Nanobody substitutions against a Parachlamydiaceae carrier domain-containing protein

The target was a carrier domain-containing protein from Parachlamydiaceae, possibly just one domain of it: MPSSQSIELVIQTIQEVTQEQQKAFTPLKADTRILTDTSLDSLDLAIVVVKLEEKSGKDPFKNGFIPFSTIEELATLYDN

The starting nanobody, numbered sequentially and not by an antibody scheme, was: EVQLVESGGGLVQPGGSLRLSCTTSTSSSSIFHMGWYRQAPGKQRELVASIFGGGTTEYADSMKGRFTISRDNARNTVFLEMNNLTTEDTAVYYCNAIIIFPRRRVEEYWGQGTQVTVSS

Predicted starting complex, target first:
């Protein structure tokens, strides 16, 4: 399980992108599947990843792509 | 720049199958996400299937079990295998790619589309 801080960081970032892209807000929890359970498309998700790198200073994909589909899976990549 | 070229469309009878191809001008290992979309006349473009750089796939609910997305990194090609086609699958099919470049730059690319027509 990723930390609650990492989960909250991902949720906050998804909410920022949702507002910036003028899309509908949906409930967000750790097991939410980002592309199927939210209004975000894959371009929006790429923007979320970029914002997470900016906020955390971490680039978990620098040595290759690591798959994720849920909020908690994505949060794990930015956990300490 | 990055170019996407679709092929494999055509005319097919109901119940038939087609395999679409999308070849990219860049290494597929740098691509965050690729997708197949379709647009029928008078309708909005909709997602059909997508694949992440790591191989994780997603499908629109109505496409599950009939369509398969796959990727051949050696040929820089993404495929959409479409089975048990009906007239409701008639549309222009577009390849899409999303790439994250250095310095946090996100770019989206579209192919020009390939026509799929399902008719008896």
């Amino acid at each position: 399980m990723p930390s609650s801080q990492s989960i909250e960081l991902v949720i906050q970032t998804i909410q920022e992108v949702t507002q910036e892209q003028q899309k509908a807000f949906t409930p967000l929890k750790a097991d939410t599947r980002i592309l199927t359970d939210t209004s975000l498309d894959s371009l929006d998700l790429a923007i979320v990843v970029v914002k997470l790198e900016e906020k955390s200073g971490k680039d978990p994909f620098k040595n290759g792509f690591i798959p994720f589909s849920t909020i908690e899976e994505l949060a794990t990549l930015y956990d300490n | 720049e990055v170019q996407l070229v679709e092929s494999g469309g055509g005319l097919v009878q109901p119940g038939g199958s087609l395999r679409l191809s999308c070849t990219t001008s860049t290494s597929s290992s740098s691509i965050f996400h690729m997708g197949w979309y379709r647009q029928a006349p008078g309708k909005q473009r909709e997602l059909v299937a997508s694949i992440f750089g790591g191989g994780t796939t997603e499908y629109a609910d109505s496409m599950k079990g009939r369509f398969t997305i796959s990727r051949d990194n050696a040929r820089n090609t993404v495929f959409l295998e479409m089975n048990n086609l009906t007239t409701e699958d008639t549309a222009v099919y577009y390849c899409n790619a999303i790439i994250i470049f250095p310095r946090r730059r996100v770019e989206e690319y579209w192919g020009q589309g390939t026509q799929v027509t399902v008719s008896s």

Nothing here was measured, since the structures were computed and every statement about binding was inferred from them.

1. The first variant carried R104N in CDR3, where the binder's Arg104 lay against Val50 and Glu54 on a target helix. This sequence was predicted to bind about as tightly as the starting design, which remained the baseline. Asn104 kept the contact with Val50 but no longer reached Glu54, suggesting that neither the extra reach nor the positive charge was essential.

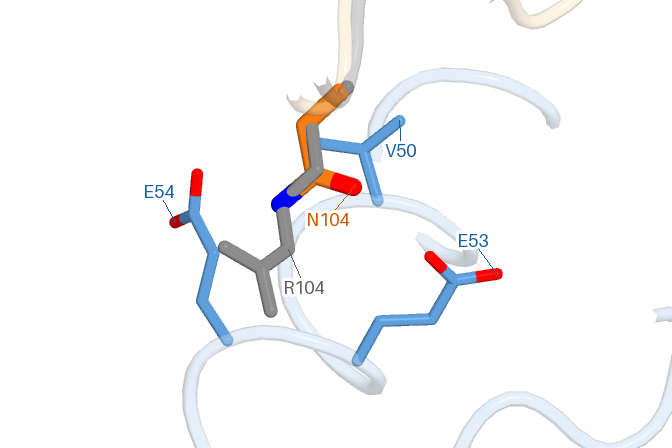
R104N beside target Val50, Glu53 and Glu54, with the old side chain in gray, the new one in orange and target residues in blue. These views use one predicted model apiece and draw its polar contacts as dashes; the text goes by what most predictions agree on, which may be fewer bonds.

2. H33N replaced a CDR1 histidine that rested against target Ser42 and hydrogen-bonded to it. With this substitution the modelled interaction was reinforced, and the variant became the baseline. Asn33 still met Ser42, though without the hydrogen bond. A compact amide may have fitted this polar spot more comfortably than a ring, but the contacts alone did not explain the gain.

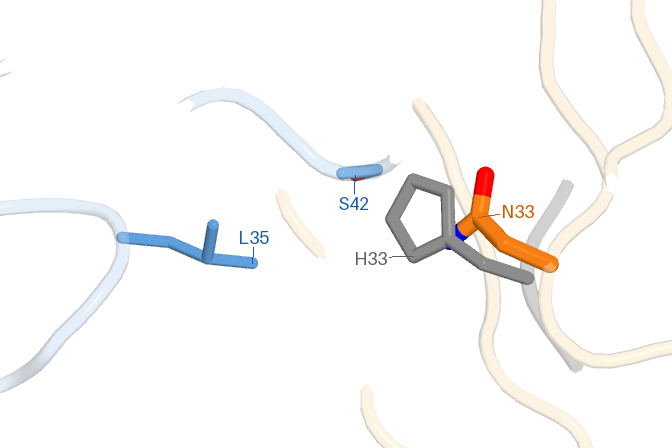
H33N with target Leu35 and Ser42.

3. R104G removed the side chain of CDR3 Arg104, which now lay along target Val50, Glu53 and Glu54. It appeared to have essentially no effect on predicted binding, so the baseline stood. Gly104 only grazed Val50. As with asparagine, contacts disappeared at little cost, which implied that this position contributed less than its footprint suggested.

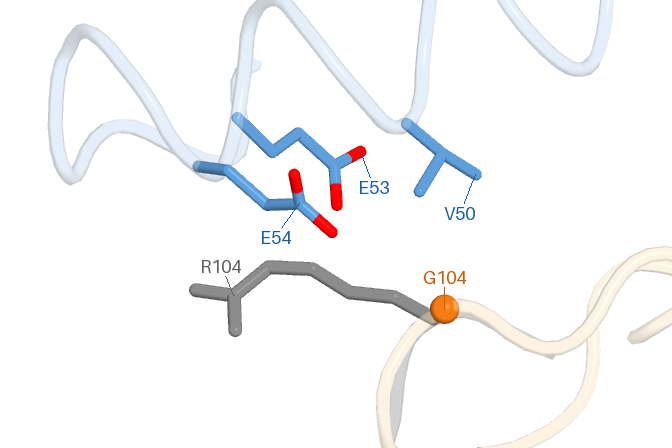
R104G with target Val50, Glu53 and Glu54.

4. F52W enlarged a CDR2 aromatic residue that sat against target Leu35, Leu45 and Phe65. Computed binding was diminished in this mutant, and Phe52 was retained. The variant could not be placed reliably on the target, so its contacts were uncertain. The bulkier indole may have been too large for a hydrophobic site that accommodated a phenyl ring.

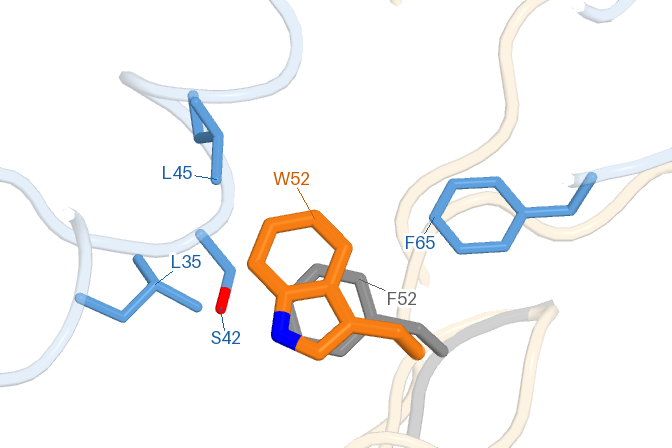
F52W with target Leu35, Ser42, Leu45 and Phe65.

5. E108K reversed the charge of a CDR3 residue that leaned on target Leu43. The predicted verdict was worsened binding, and Glu108 stayed. Lys108 still touched Leu43, but binder Arg104 lost target Glu53, and binder Val106 lost target Val50. Both glutamate and lysine can offer methylene groups to a leucine, so the cost may have come from a shift elsewhere in CDR3.

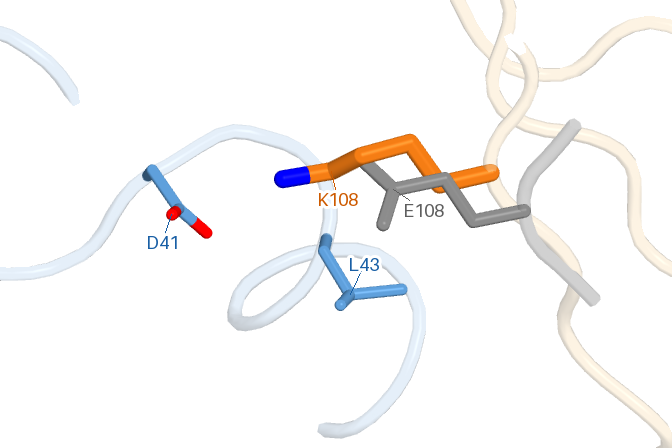
E108K with target Asp41 and Leu43.

6. F32L changed the CDR1 phenylalanine nestled among target Leu45, Ala46, Val49 and Phe65. Carrying it, the nanobody was predicted to bind far worse than the baseline, and it was discarded. No dependable binding geometry emerged. Leucine is also hydrophobic, but it probably could not replace a broad, flat ring spanning the target's helix and the loop bearing Phe65.

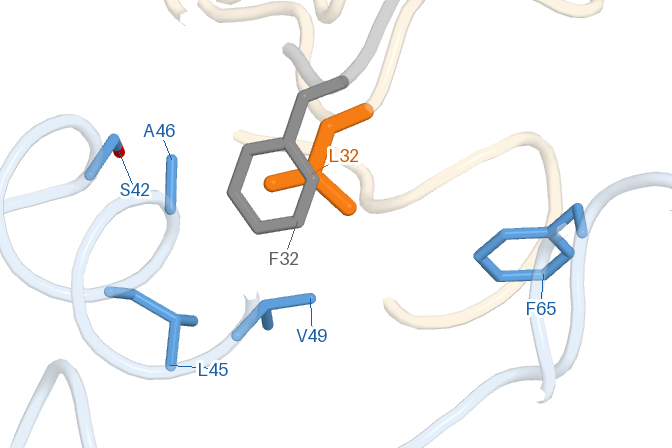
F32L with target Ser42, Leu45, Ala46, Val49 and Phe65.

7. G54S added a small side chain in CDR2, where Gly54 only brushed target Phe65. The sequence containing it bound more tightly in the prediction, making H33N/G54S the baseline. Ser54 settled against Phe65, Ile66 and Pro67 of the target loop. It seemed to fill a small gap, with the benefit probably coming from a closer fit, since no hydrogen bond to the target was seen.

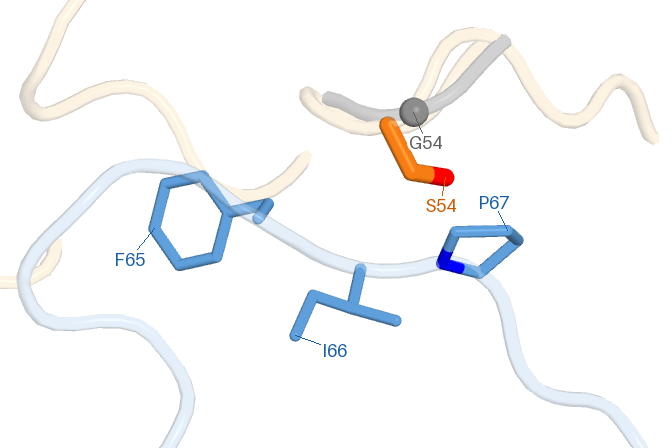
G54S with target Phe65, Ile66 and Pro67.

8. G53W put tryptophan at the neighboring CDR2 glycine, which also made only glancing contact with target Phe65. The modelled interaction was severely undermined, and Gly53 was kept. Trp53 reached target Phe61 and Gly64, and binder Phe52 picked up target Ser42. However, binder Asn33 lost Ser42 and binder Ile100 lost target Ala46. Making room for the ring may have disturbed the rest of the interface.

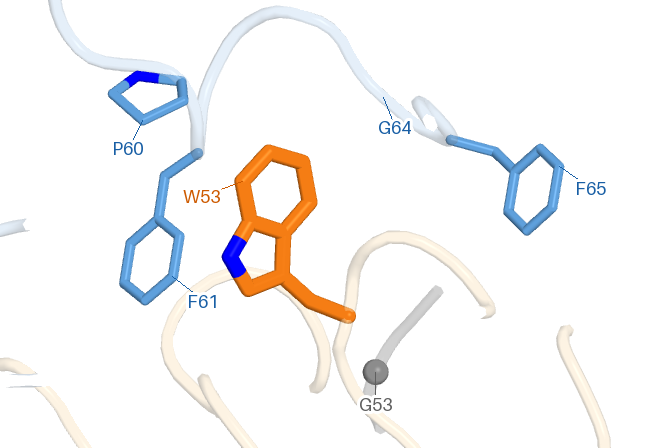
G53W with target Pro60, Phe61, Gly64 and Phe65.

9. T56L replaced a CDR2 threonine that skimmed target Pro67. It appeared to impair predicted binding greatly and was not carried forward. Leu56 made only a faint contact with target Phe68, while binder Ser54 lost target Ile66. The larger hydrophobic side chain apparently found little to bury itself against, and it may have nudged Ser54 out of position.

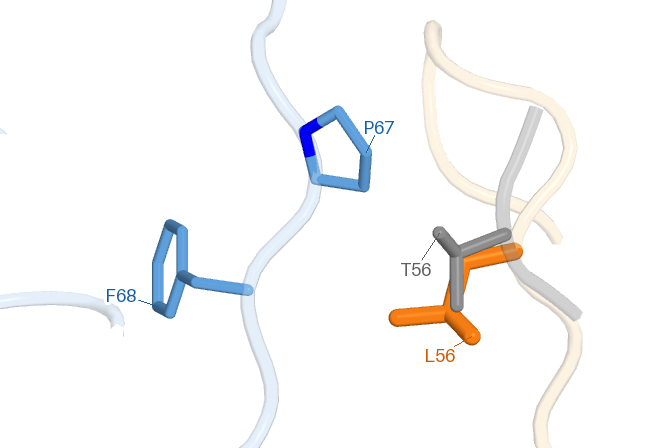
T56L with target Pro67 and Phe68.

10. G53S introduced serine at the CDR2 glycine that lightly touched target Phe65. This mutant's computed binding was sharply diminished, leaving the baseline unchanged. Ser53 still only grazed Phe65. Binder Asn33 gained a hydrogen bond to target Ser42 and binder Thr56 settled on target Pro67, while binder Val106 lost target Val50. Those changes hardly explained so large a drop. Since both serine and tryptophan fared badly, the loop may have depended on a backbone shape that glycine adopts most easily.

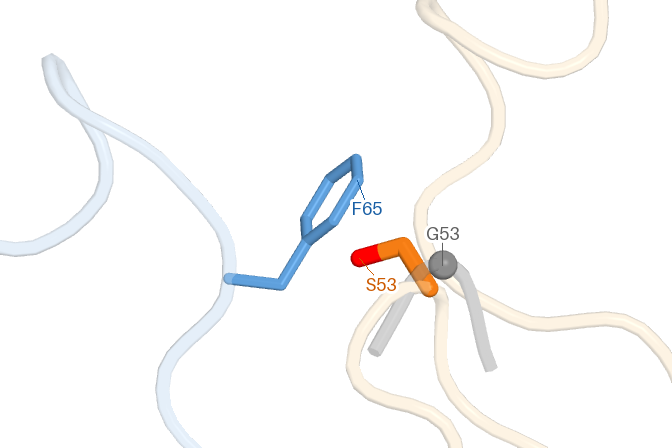
G53S with target Phe65.

11. S54I placed a branched hydrophobic residue in CDR2, where Ser54 met target Phe65, Ile66 and Pro67. The verdict from the prediction was much worse binding, so serine remained. Ile54 had no consistent target contact. Binder Thr56 gained a hydrogen bond to the backbone of target Phe68, and binder Glu108 lost target Leu43. Although this stretch of the target was hydrophobic, isoleucine was probably too bulky for the space.

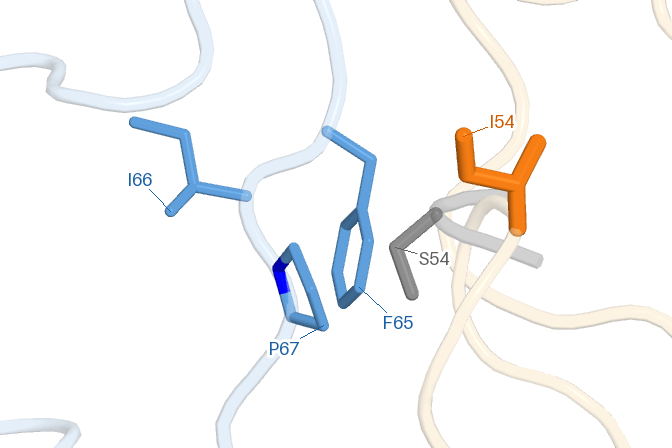
S54I with target Phe65, Ile66 and Pro67.

12. S30R put a long, positively charged side chain in CDR1, where Ser30 just reached target Phe65. Carrying it, the nanobody was expected to bind better than the baseline, and S30R/H33N/G54S took over. Arg30 itself still only brushed Phe65, but Ile100 in the binder's CDR3 gained a contact with that ring. The benefit may therefore have been indirect, through a small adjustment in how the binder sat.

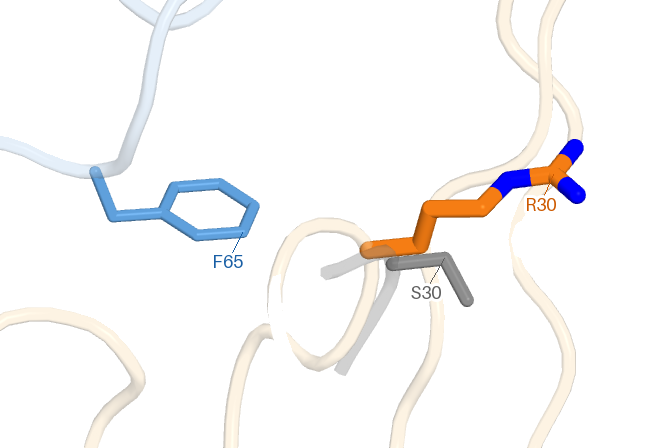
S30R with target Phe65.

13. F32M exchanged the CDR1 ring contacting target Leu45, Ala46, Val49 and Phe65 for methionine. The resulting sequence was predicted to bind far more loosely and was dropped. Its position on the target was too uncertain for contacts to be assigned. Flexible methionine fared badly just as branched leucine had, suggesting that this patch favored the shape of an aromatic ring as well as its hydrophobicity.

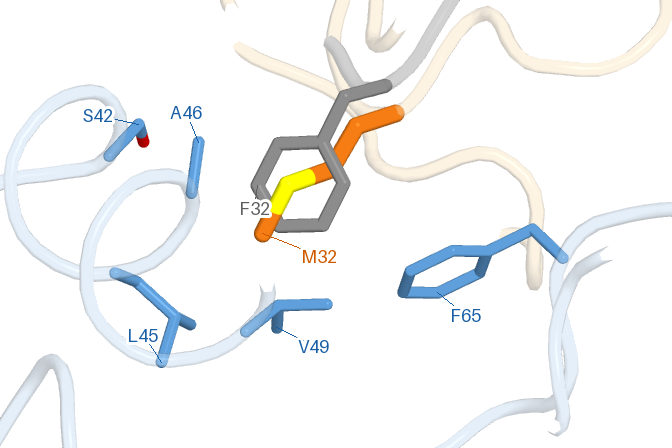
F32M with target Ser42, Leu45, Ala46, Val49 and Phe65.

14. S54R substituted arginine for the CDR2 serine lying against target Phe65, Ile66 and Pro67. As a result, the computed interaction was badly undermined, and Ser54 was retained. Arg54 found no stable partner on the target. Binder Glu58 formed a salt bridge with target Arg33, and binder Phe32 reached target Phe68. Binder Asn33 traded its packing against target Ser42 for a hydrogen bond, while binder Ile100 lost target Phe65. As with isoleucine, a larger residue seemed to force a less favorable arrangement.

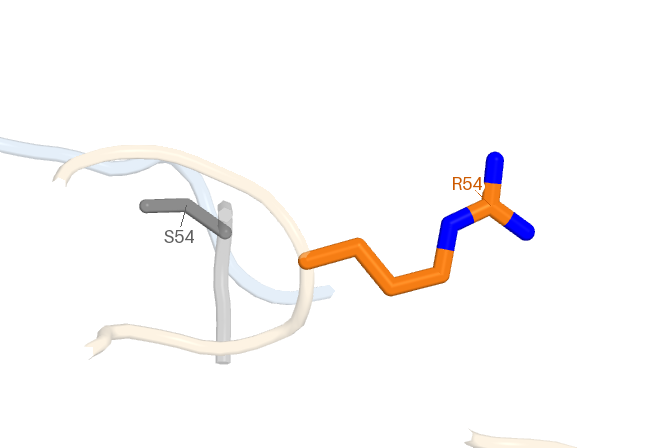
S54R, with the old binder laid onto the new pose and no target residue close enough to be drawn.

15. N33T changed the CDR1 asparagine that rested on target Ser42. It appeared to impair modelled binding severely, so Asn33 stayed. Thr33 scarcely reached Ser42. Threonine is also small and polar, but it branches closer to the backbone. With histidine also less favorable, asparagine probably offered the most suitable reach and shape of the three.

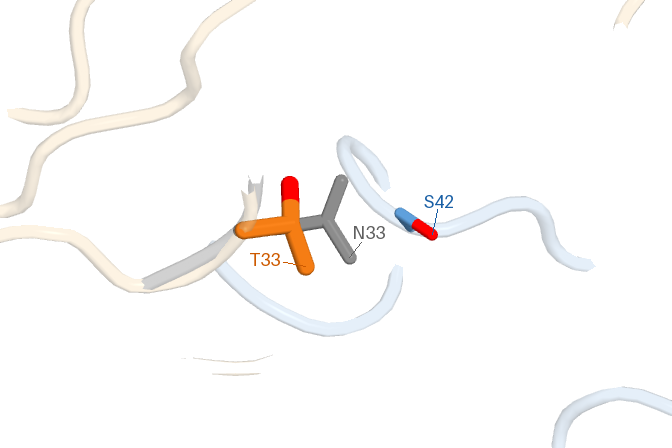
N33T with target Ser42.

16. F32L came up again, now on the S30R/H33N/G54S baseline, where CDR1 Phe32 still contacted target Leu45, Ala46, Val49 and Phe65. With leucine there, the nanobody was predicted to bind far worse than the baseline, and Phe32 was kept. Once more there was no trustworthy placement on the target. The substitutions gained in between had apparently not reduced the dependence on this ring.

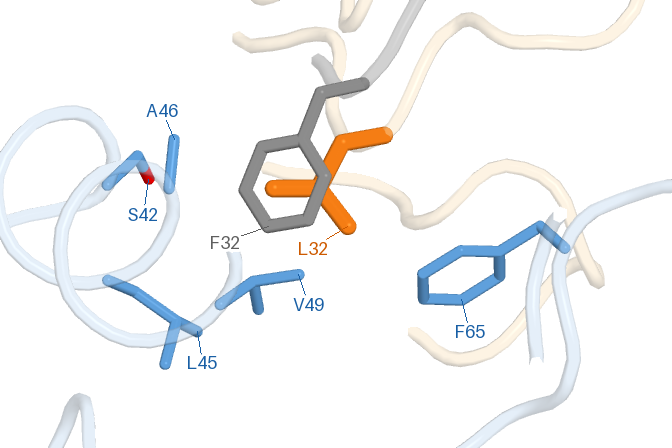
F32L with target Ser42, Leu45, Ala46, Val49 and Phe65.

17. S29G removed a CDR1 side chain that made only marginal contact with target Phe65. The predicted verdict was improved binding, and the substitution joined the baseline. Gly29 had no persistent target contact, but neighboring Arg30 gained a hydrogen bond to the backbone of target Phe61, and binder Val106 gained target Ile47. Glycine's backbone freedom may have let CDR1 present its arginine more favorably.

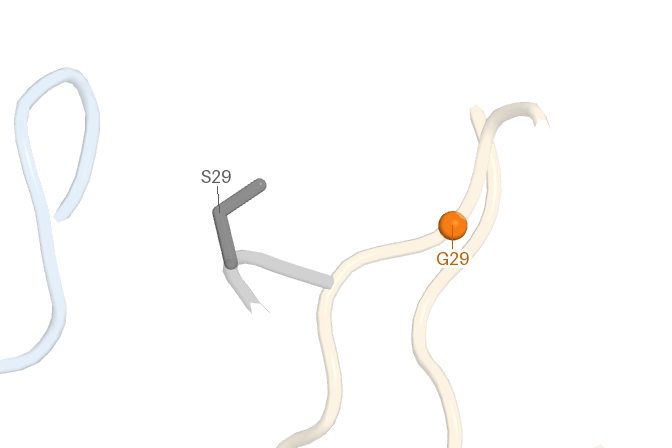
S29G, with the old binder superimposed on the new pose and no target residue near enough to be drawn.

The best design overall carried S29G/S30R/H33N/G54S and was predicted to bind far better than the starting nanobody, with a confidently modelled interface. Its sequence was: EVQLVESGGGLVQPGGSLRLSCTTSTSSGRIFNMGWYRQAPGKQRELVASIFGSGTTEYADSMKGRFTISRDNARNTVFLEMNNLTTEDTAVYYCNAIIIFPRRRVEEYWGQGTQVTVSS

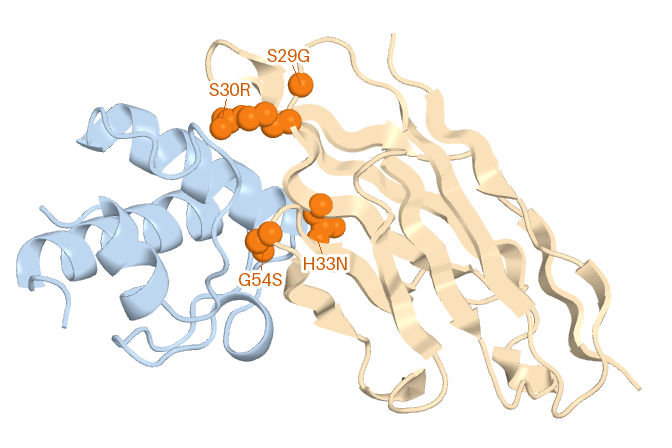
The whole final complex, with the target in pale blue, the binder in pale orange and the side chains that differ from the start as orange spheres.

Taken together, the predictions favored a binder that covered the target's hydrophobic helical face and the adjacent loop around Phe65. The clearest requirement was binder Phe32, which bridged the two and could not be replaced by leucine or methionine. Binder Phe52, which ended up against target Leu35 and Ser42, was preferred to tryptophan. In CDR3, Ile98 met target Ser42 and Leu43, Ile100 met target Val50 and Phe65, and Val106 met target Ala46, Ile47 and Val50, although none of those three binder positions was varied.

Around that core, the predictions favored small, closely fitting binder residues: asparagine at 33 against target Ser42, glycine at 53, serine at 54 against the target loop, and threonine over leucine at 56. They also favored arginine at 30 with glycine at 29 beside it. In the final model, that arginine touched target Phe65, hydrogen-bonded to the backbone of target Phe61 and formed a salt bridge with target Asp59. Binder Arg104 ended with a salt bridge to target Glu53, yet it had been replaceable by asparagine or glycine on earlier baselines.

By these predictions, the changes to avoid in the binder were losing the ring at 32, putting threonine at 33, adding bulk at 52, 53 or 56, going to a large residue at 54, and swapping Glu108 for lysine. Several strongly disfavored variants gained a hydrogen bond or salt bridge, so preserving the fit against the target's helix and loop appeared to matter more than adding polar contacts.